Side-chain replacements in a minibinder against a VapC9 PIN-like protein

The target is a VapC9 PIN-like domain-containing protein from Methanomicrobia, or possibly one domain of it. The binder is a helical miniprotein of 75 residues.

Target sequence: MPKKEVIVDTNALLLPGEFGIDIFEELARLGYERAVVPRAVLNELDRLRQHPRLKGSERRAASLGFSLVLEYVRASASSASSASTGSSSGGRGCTVTIKEINENEEEEEERERERERERERERERERVSETDALILELALKRRAAVLTNDAELRRELSEAGVATVYLRGRSRLEERSR

Starting binder: MTLEQRAFAAMGEIAQRHRAGEITGDQAAKLNDAVYYENKSKLSPEEARRLYRVFRRYYREFRAAARRERALFGQ

This is the structural model for those sequences.
């Protein structure tokens, strides 16, 4: 049986620093067994936590989200024969995996050429987030939900028939099916 | 040992554990990611580029192993 999956965008990884919540515990509460962090998203977070011209609060949120991902990735590599993250009185998280869309060189070369063509088109049209497109593509390919608090991305995902997860209030994640 | 040397050694150790059957390709890929991201920002640009090349070689190896393992064990 396929595990219930959710793809996590960059702004979702800022939520732990902004609101003091463990998003992976919340995803587990909603029944998600696996969270997928696109490599592009983690790379963006890594850049943000080191960016000298961002506000300190933004850098701290990026650092906390970055550290939380790595903590869960390490825990997810533990044996399944015992508690995977060690004992925790607070609950359980889902497994966390970092994923890249392209897994072989030929596809990567073709996608790099395609990204170059897309950058040229973007200079002639309203900008479209490259990360948003990657998230949508990955969600459709894997039949996964997406955790995001970006209202525009949520609308786009809903129109494509992708379930979304988002922060409701200041402390709880909520799922919206299609 | 330098930080760079320790990171290389950690990735090699992960590969050895995988060859020994102690961890799956999926587990090895996760540990490899963690070693890379924990260390890259602490290295000089030149050292980080070297670490990236080693990381990518192991990443491809572990992903291929994970695909093979899923095909054999239905996971």
């Amino acid at each position: 049986m396929p595990k219930k999956e959710v793809i996590v965008d960059t702004n979702a990884l800022l939520l732990p620093g902004e609101f003091g919540i463990d998003i992976f515990e919340e995803l587990a509460r909603l029944g998600y067994e696996r969270a997928v962090v696109p490599r592009a998203v983690l790379n963006e977070l890594d850049r943000l936590r080191q960016h000298p011209r961002l506000k300190g609060s933004e850098r701290r949120a990026a650092s906390l989200g970055f550290s939380l991902v790595l903590e869960y990735v390490r825990a997810s590599a533990s044996s399944a024969s015992s508690a995977s993250t060690g004992s925790s009185s607070g609950g359980r998280g889902c497994t966390v995996t970092i994923k890249e869309i392209n897994e072989n060189e030929e596809e990567e070369e073709e996608r790099e050429r395609e990204r170059e063509r897309e950058r040229e088109r973007e200079r002639e049209r309203e900008r479209v987030s490259e990360t948003d497109a990657l998230i949508l593509e990955l969600a459709l390919k894997r039949r996964a939900a997406v955790l995001t608090n970006d209202a525009e991305l949520r609308r786009e995902l809903s129109e494509a028939g992708v379930a979304t997860v988002y922060l409701r209030g200041r402390s709880r994640l909520e799922e919206r099916s299609r | 040992m330098t930080l760079e040397q320790r990171a290389f050694a950690a990735m090699g150790e992960i590969a050895q554990r995988h060859r020994a059957g102690e961890i799956t390709g999926d587990q090895a890929a996760k540990l490899n990611d963690a070693v890379y991201y924990e260390n890259k920002s602490k290295l000089s640009p030149e050292e980080a580029r070297r670490l990236y090349r080693v990381f990518r070689r192991y990443y491809r190896e572990f992903r291929a192993a994970a695909r093979r393992e899923r095909a054999l064990f239905g996971q």

The site on the target is built mainly from helices and a strand. It combines nonpolar residues (Leu42, Phe66, Leu70, Val73, Ala77, Ile98) with polar and charged ones (Arg39, Asn43, Asp46, Arg49, Arg74, Lys99, Glu100), and the binder meets it with its second and third helices. All structures and outcomes here come from comparing computer predictions, and none is measured. Each candidate is made from the working design, meaning the best so far, and is compared with it.

1. R56G removes a side chain from the binder's third helix, where Arg56 forms a salt bridge with target Glu100 but also lies near the positive target Arg39. With this replacement, predicted affinity falls, and the candidate has no reliable placement on the target. The lost bridge probably outweighs any relief from repulsion, and flexible glycine may also loosen the helix.

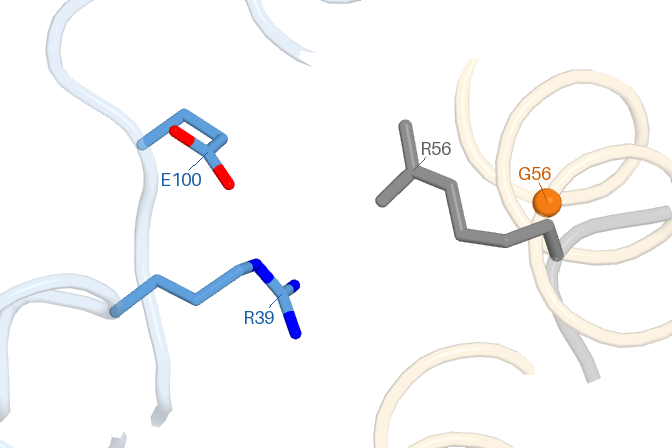
R56G is shown with the old side chain in gray, the new residue in orange, and target Arg39 and Glu100 in blue. In every panel, a dashed line is a polar contact in that particular model; the text goes by what most predictions agree on, which may be fewer bonds.

2. K40R exchanges one positive side chain for another in the second helix, where binder Lys40 pairs with target Asp46. With arginine there, the target is expected to find the binder a tighter partner. Arg40 keeps the salt bridge and adds a hydrogen bond to target Asn43, probably because its broad guanidinium group can reach both neighbors at once. K40R enters the working design.

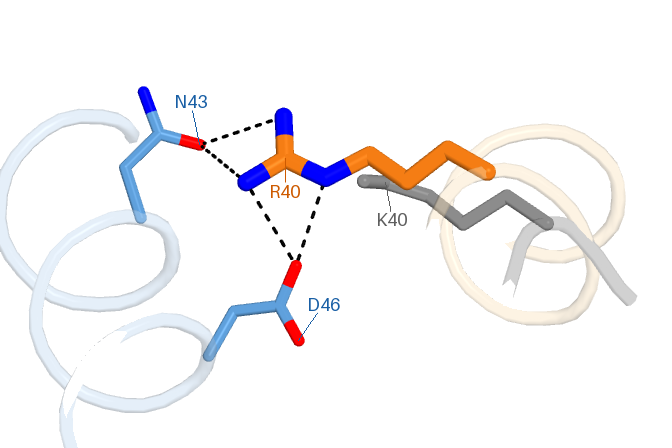
K40R is shown beside target Asn43 and Asp46.

3. R40E reverses the charge of the binder arginine that now engages target Asn43 and Asp46. The computed binding verdict is much worsened. No dependable pose emerges, likely because glutamate turns an attraction to Asp46 into a repulsion. Arg40 stays.

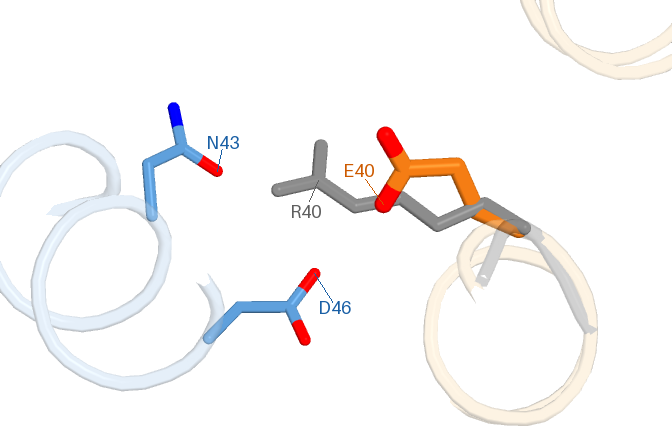
R40E is laid onto the earlier pose, with target Asn43 and Asp46.

4. R63E reverses a charge in the third helix, where binder Arg63 bridges to target Glu103 and sits close to target Lys99. In the model, it is an improvement for binding. Glu63 only grazes Lys99, so the gain seems to come from ending the repulsion between positive charges, even at the cost of a salt bridge. The working design becomes K40R+R63E.

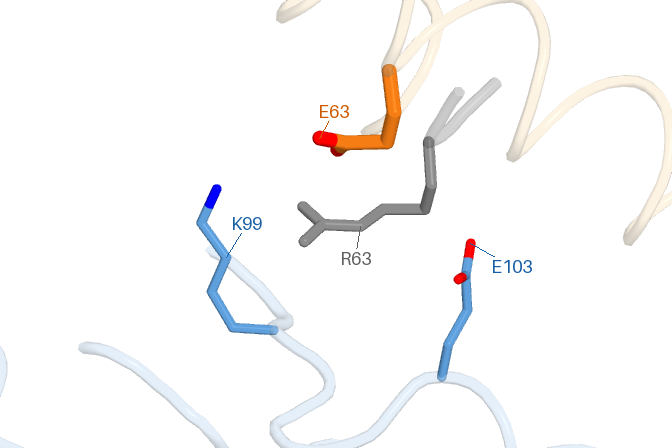
R63E is shown with target Lys99 and Glu103.

5. R49F puts an aromatic ring in place of the binder's own Arg49, a third-helix residue that rests against target Glu114 and forms a salt bridge with it. Predicted affinity falls sharply, and the binder's position becomes uncertain. Phenylalanine has no charge to offer the glutamate, which plausibly accounts for the loss.

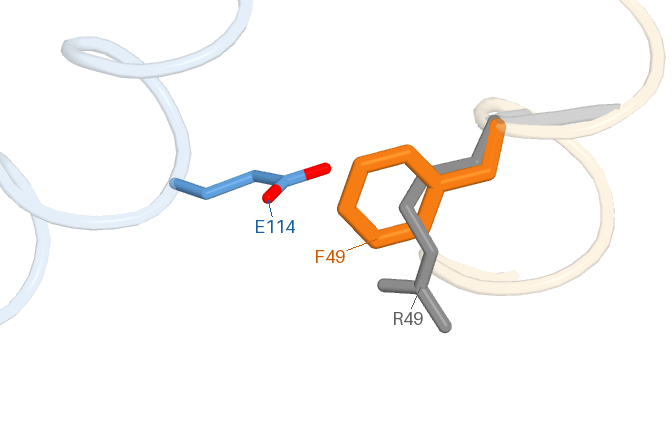
R49F is laid onto the earlier pose, near target Glu114.

6. D33S shortens and neutralizes binder Asp33, which reaches from the second helix to pair with target Arg39 and touch target Ile98. The target is predicted to find this candidate a far looser partner. The model settles on no clear arrangement, suggesting that a small hydroxyl cannot stand in for the carboxylate facing Arg39.

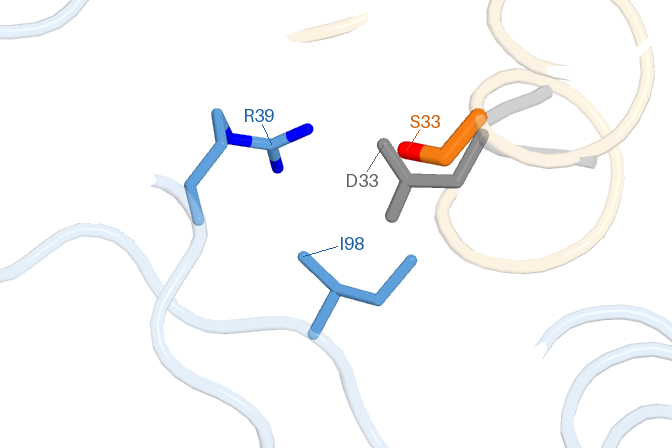
D33S is overlaid on the earlier pose, with target Arg39 and Ile98.

7. L31V swaps one nonpolar residue for another where binder Leu31, in the second helix, leans on target Ala77. The verdict on modelled binding is much worsened, with no trustworthy pose to inspect. Valine is shorter and branches next to the backbone, so it may fall short of Ala77 or suit this stretch of helix less well.

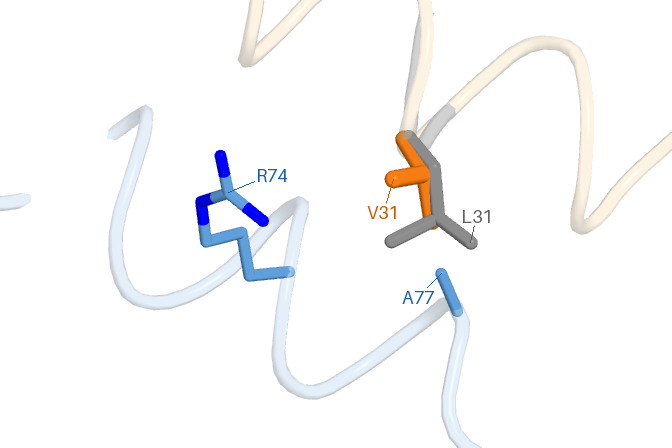
L31V is laid onto the earlier pose, beside target Arg74 and Ala77.

8. Y36R places a positive charge in the second helix, where binder Tyr36 just brushes target Glu110. The replacement is a large setback for predicted binding. Although arginine could in principle pair with that glutamate, no convincing complex forms, and the faint original contact does not explain the loss.

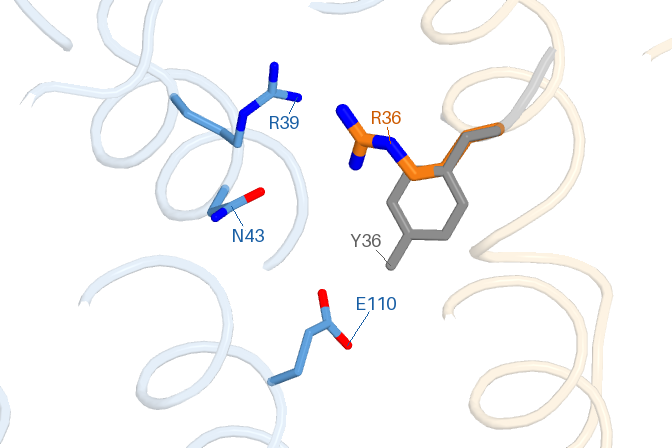
Y36R is overlaid on the earlier pose, with target Arg39, Asn43 and Glu110.

9. R40Y substitutes a neutral ring for binder Arg40, which bonds to target Asn43 and Asp46 and, in the working design, also lies near target Arg113. Computed affinity drops steeply, and the binder cannot be placed with confidence. Tyrosine would avoid repelling Arg113 but cannot form a salt bridge with Asp46. Together with the lysine and glutamate variants, this points to a need for positive charge here.

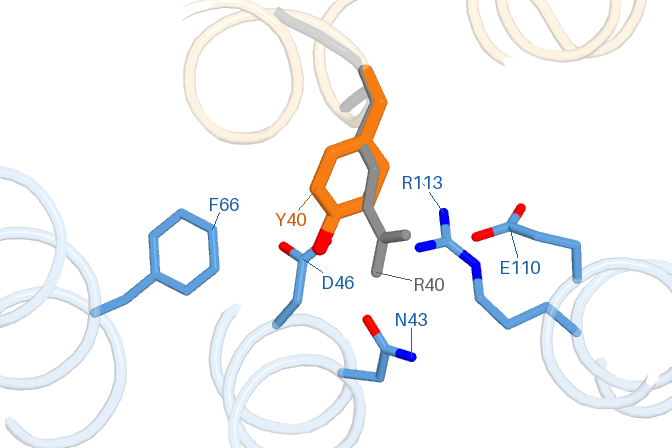
R40Y is laid onto the earlier pose, among target Asn43, Asp46, Phe66, Glu110 and Arg113.

10. Y36F removes only the hydroxyl from binder Tyr36, the residue in slight contact with target Glu110. The resulting binder is expected to be a much looser partner, and its pose is unresolved. Since neither arginine nor phenylalanine serves, the ring with its hydroxyl may matter, though the contacts do not reveal why.

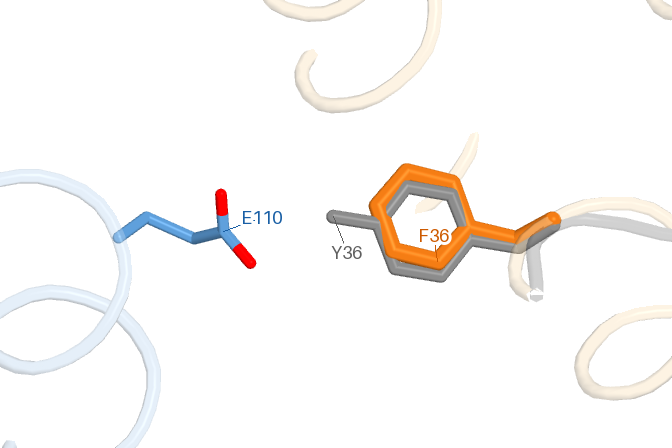
Y36F is overlaid on the earlier pose, near target Glu110.

11. F55R introduces a charge in the third helix, where binder Phe55 lightly touches target Arg39. The predicted binding verdict is greatly worsened. No firm docking results, perhaps because the new arginine repels Arg39, or because the ring helps hold the binder's own helices together.

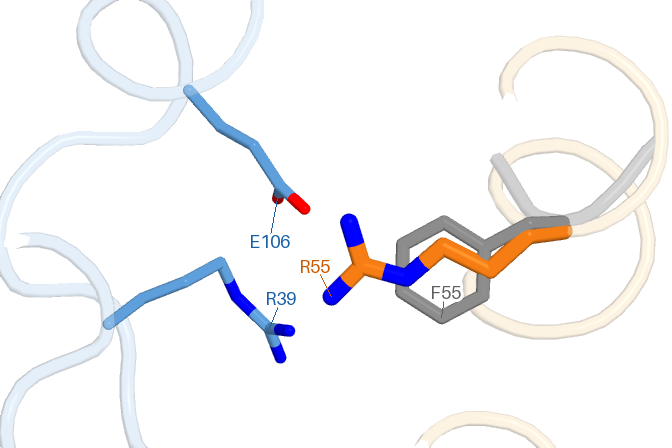
F55R is laid onto the earlier pose, with target Arg39 and Glu106.

12. D33H sets an imidazole ring where binder Asp33 bridges to target Arg39 and rests on target Ile98. It is a severe setback for computed binding, leaving no credible placement. Histidine is bulkier and mostly neutral, so, like serine, it presumably leaves Arg39 without its charge partner.

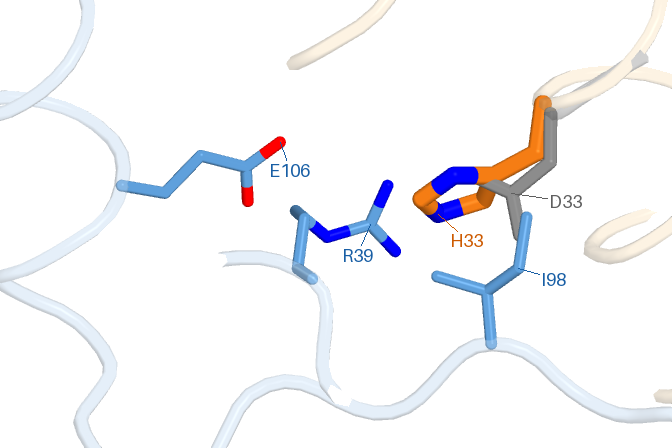
D33H is overlaid on the earlier pose, with target Arg39, Ile98 and Glu106.

13. A34V enlarges binder Ala34, which sits in the second helix against target Arg74. Through this replacement, predicted affinity rises greatly. Val34 keeps that contact and also reaches target Val73, while elsewhere binder Glu63 now forms a salt bridge with target Lys99. The added methyl groups probably fill spare room against the target helix and may seat the whole binder more snugly. The working design becomes K40R+R63E+A34V.

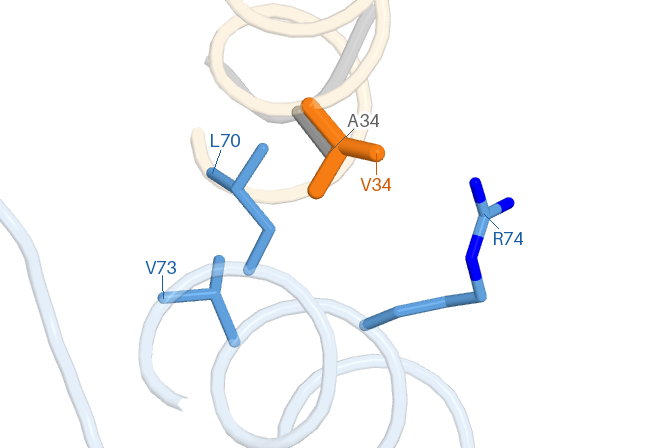
A34V is shown with target Leu70, Val73 and Arg74.

14. E38K reverses the charge of binder Glu38, the second-helix residue that forms a salt bridge with target Arg74. The target is predicted to find this binder a far looser partner. Its bound position is undetermined, most likely because lysine both breaks the bridge and repels the arginine.

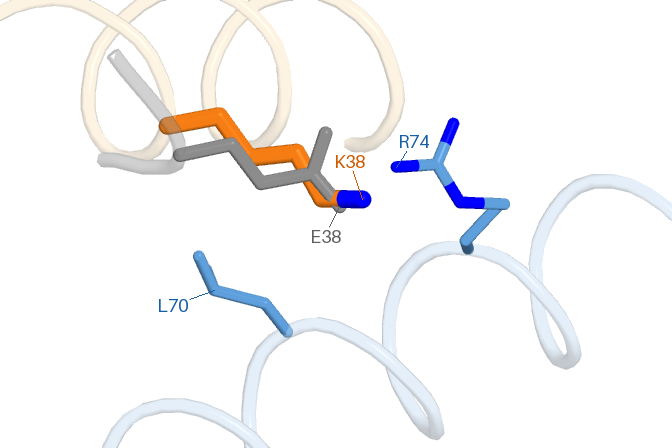
E38K is laid onto the earlier pose, beside target Leu70 and Arg74.

15. D33W brings the largest aromatic side chain to binder position 33, where aspartate contacts target Arg39 and Ile98. The verdict on modelled binding is much worsened. The binder adopts a different pose, with Trp33 against target Pro16, Gly20, Ile21, Leu64 and Leu68. Lost charge and added bulk probably disfavor the original arrangement, and the new contacts do not make up for it.

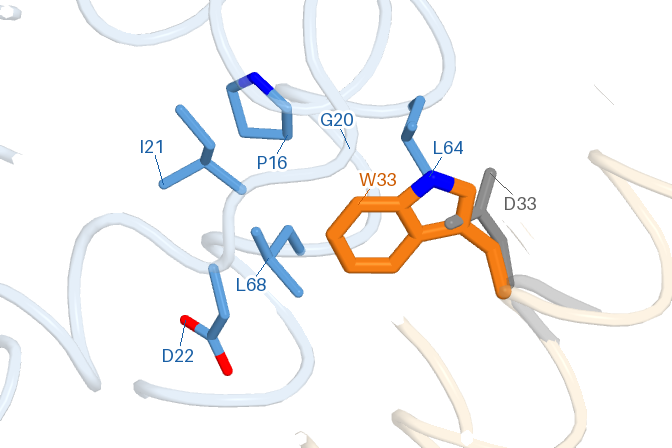
D33W is shown with the old binder laid onto the new pose, near target Pro16, Gly20, Ile21, Asp22, Leu64 and Leu68.

16. K30F replaces binder Lys30, a second-helix residue lying across target Val73, Ser76 and Ala77, with a rigid ring. It is a large setback for predicted binding. Phe30 touches the same residues and adds target Thr97, so the contacts alone do not explain the result. The ring may fit this surface less comfortably than a flexible chain.

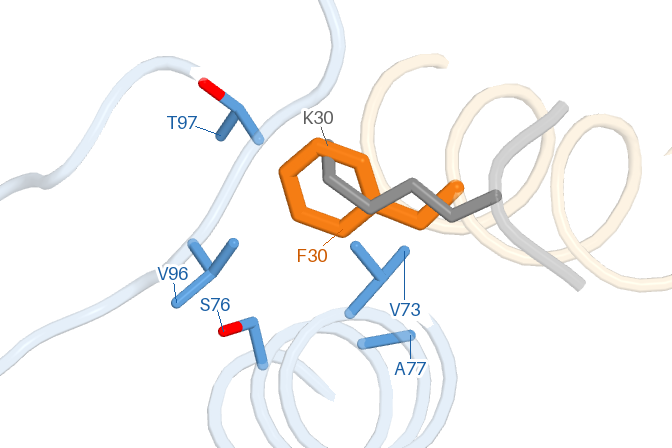
K30F is shown with target Val73, Ser76, Ala77, Val96 and Thr97.

17. E46A trims binder Glu46, a third-helix residue with no lasting contact with the target. Computed affinity holds about steady. Alanine makes no regular contact either, as expected of a position outside the interface, and the working design keeps Glu46.

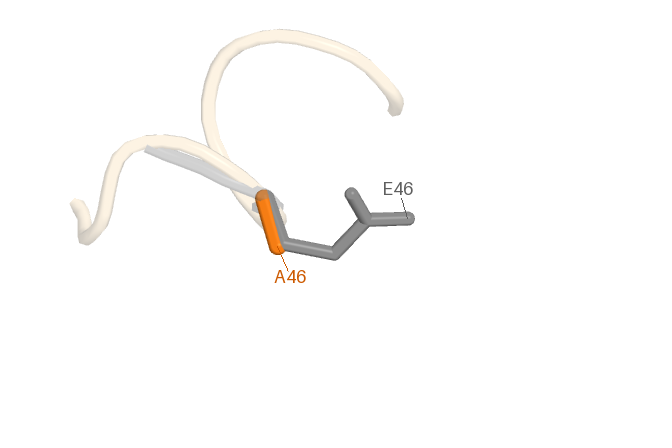
E46A is shown with the old binder laid onto the new pose and no target residue close enough to draw.

18. K30M puts an uncharged, unbranched chain where binder Lys30 meets target Val73, Ser76 and Ala77. The target is expected to find it an essentially unchanged partner. Met30 keeps those contacts and reaches target Thr97, just as phenylalanine does, which suggests that a slim, flexible shape matters more here than charge. Lys30 is retained.

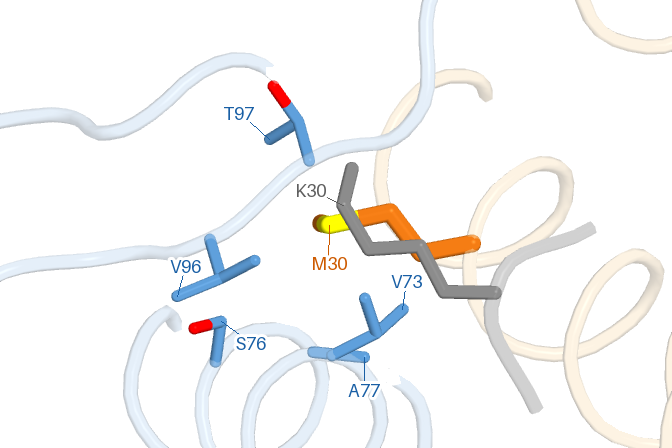
K30M is shown with target Val73, Ser76, Ala77, Val96 and Thr97.

The best design overall is candidate 13, carrying A34V+K40R+R63E. It ranks far above the starting binder in predicted binding, and its interface is modelled with confidence.

Final binder: MTLEQRAFAAMGEIAQRHRAGEITGDQAAKLNDVVYYENRSKLSPEEARRLYRVFRRYYREFEAAARRERALFGQ

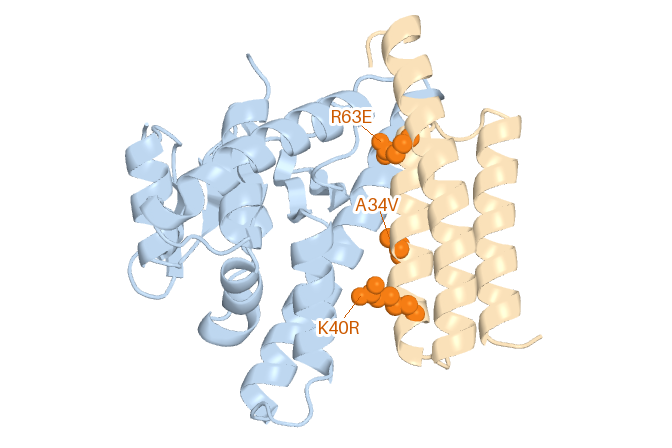
The whole final complex is shown with the target in pale blue, the binder in pale orange, and the side chains of A34V+K40R+R63E as orange spheres.

For this target, the predictions favor a binder whose second helix matches the site charge by charge. That means aspartate at binder position 33 opposite target Arg39, glutamate at 38 opposite target Arg74, and arginine at 40 to engage both target Asp46 and Asn43. On the third helix, they favor glutamate at 63 facing target Lys99, along with keeping the binder's Arg49 and Arg56, which pair with target glutamates in earlier models of the series.

Against the target helix bearing Val73 and Ala77, the predictions favor closely fitted side chains: valine over alanine at binder position 34, leucine over valine at 31, and a flexible lysine or methionine at 30. Binder Tyr37 hydrogen bonds to target Arg39 and Asn43 while covering target Leu42, Phe66, Leu70 and Ile98, so it looks central, although no candidate tests it. The hydrogen bonds from binder Gln27 to the backbone of target Ala77 and from binder Ser41 to target Arg49 are likewise untested.

The changes to avoid, by these predictions, are removing or reversing the matched charges, putting glycine at binder position 56, and trying rings at 30, 33, 40 or 49. Binder Tyr36 and Phe55 are also best kept, since even a residue with little visible contact can be costly to replace.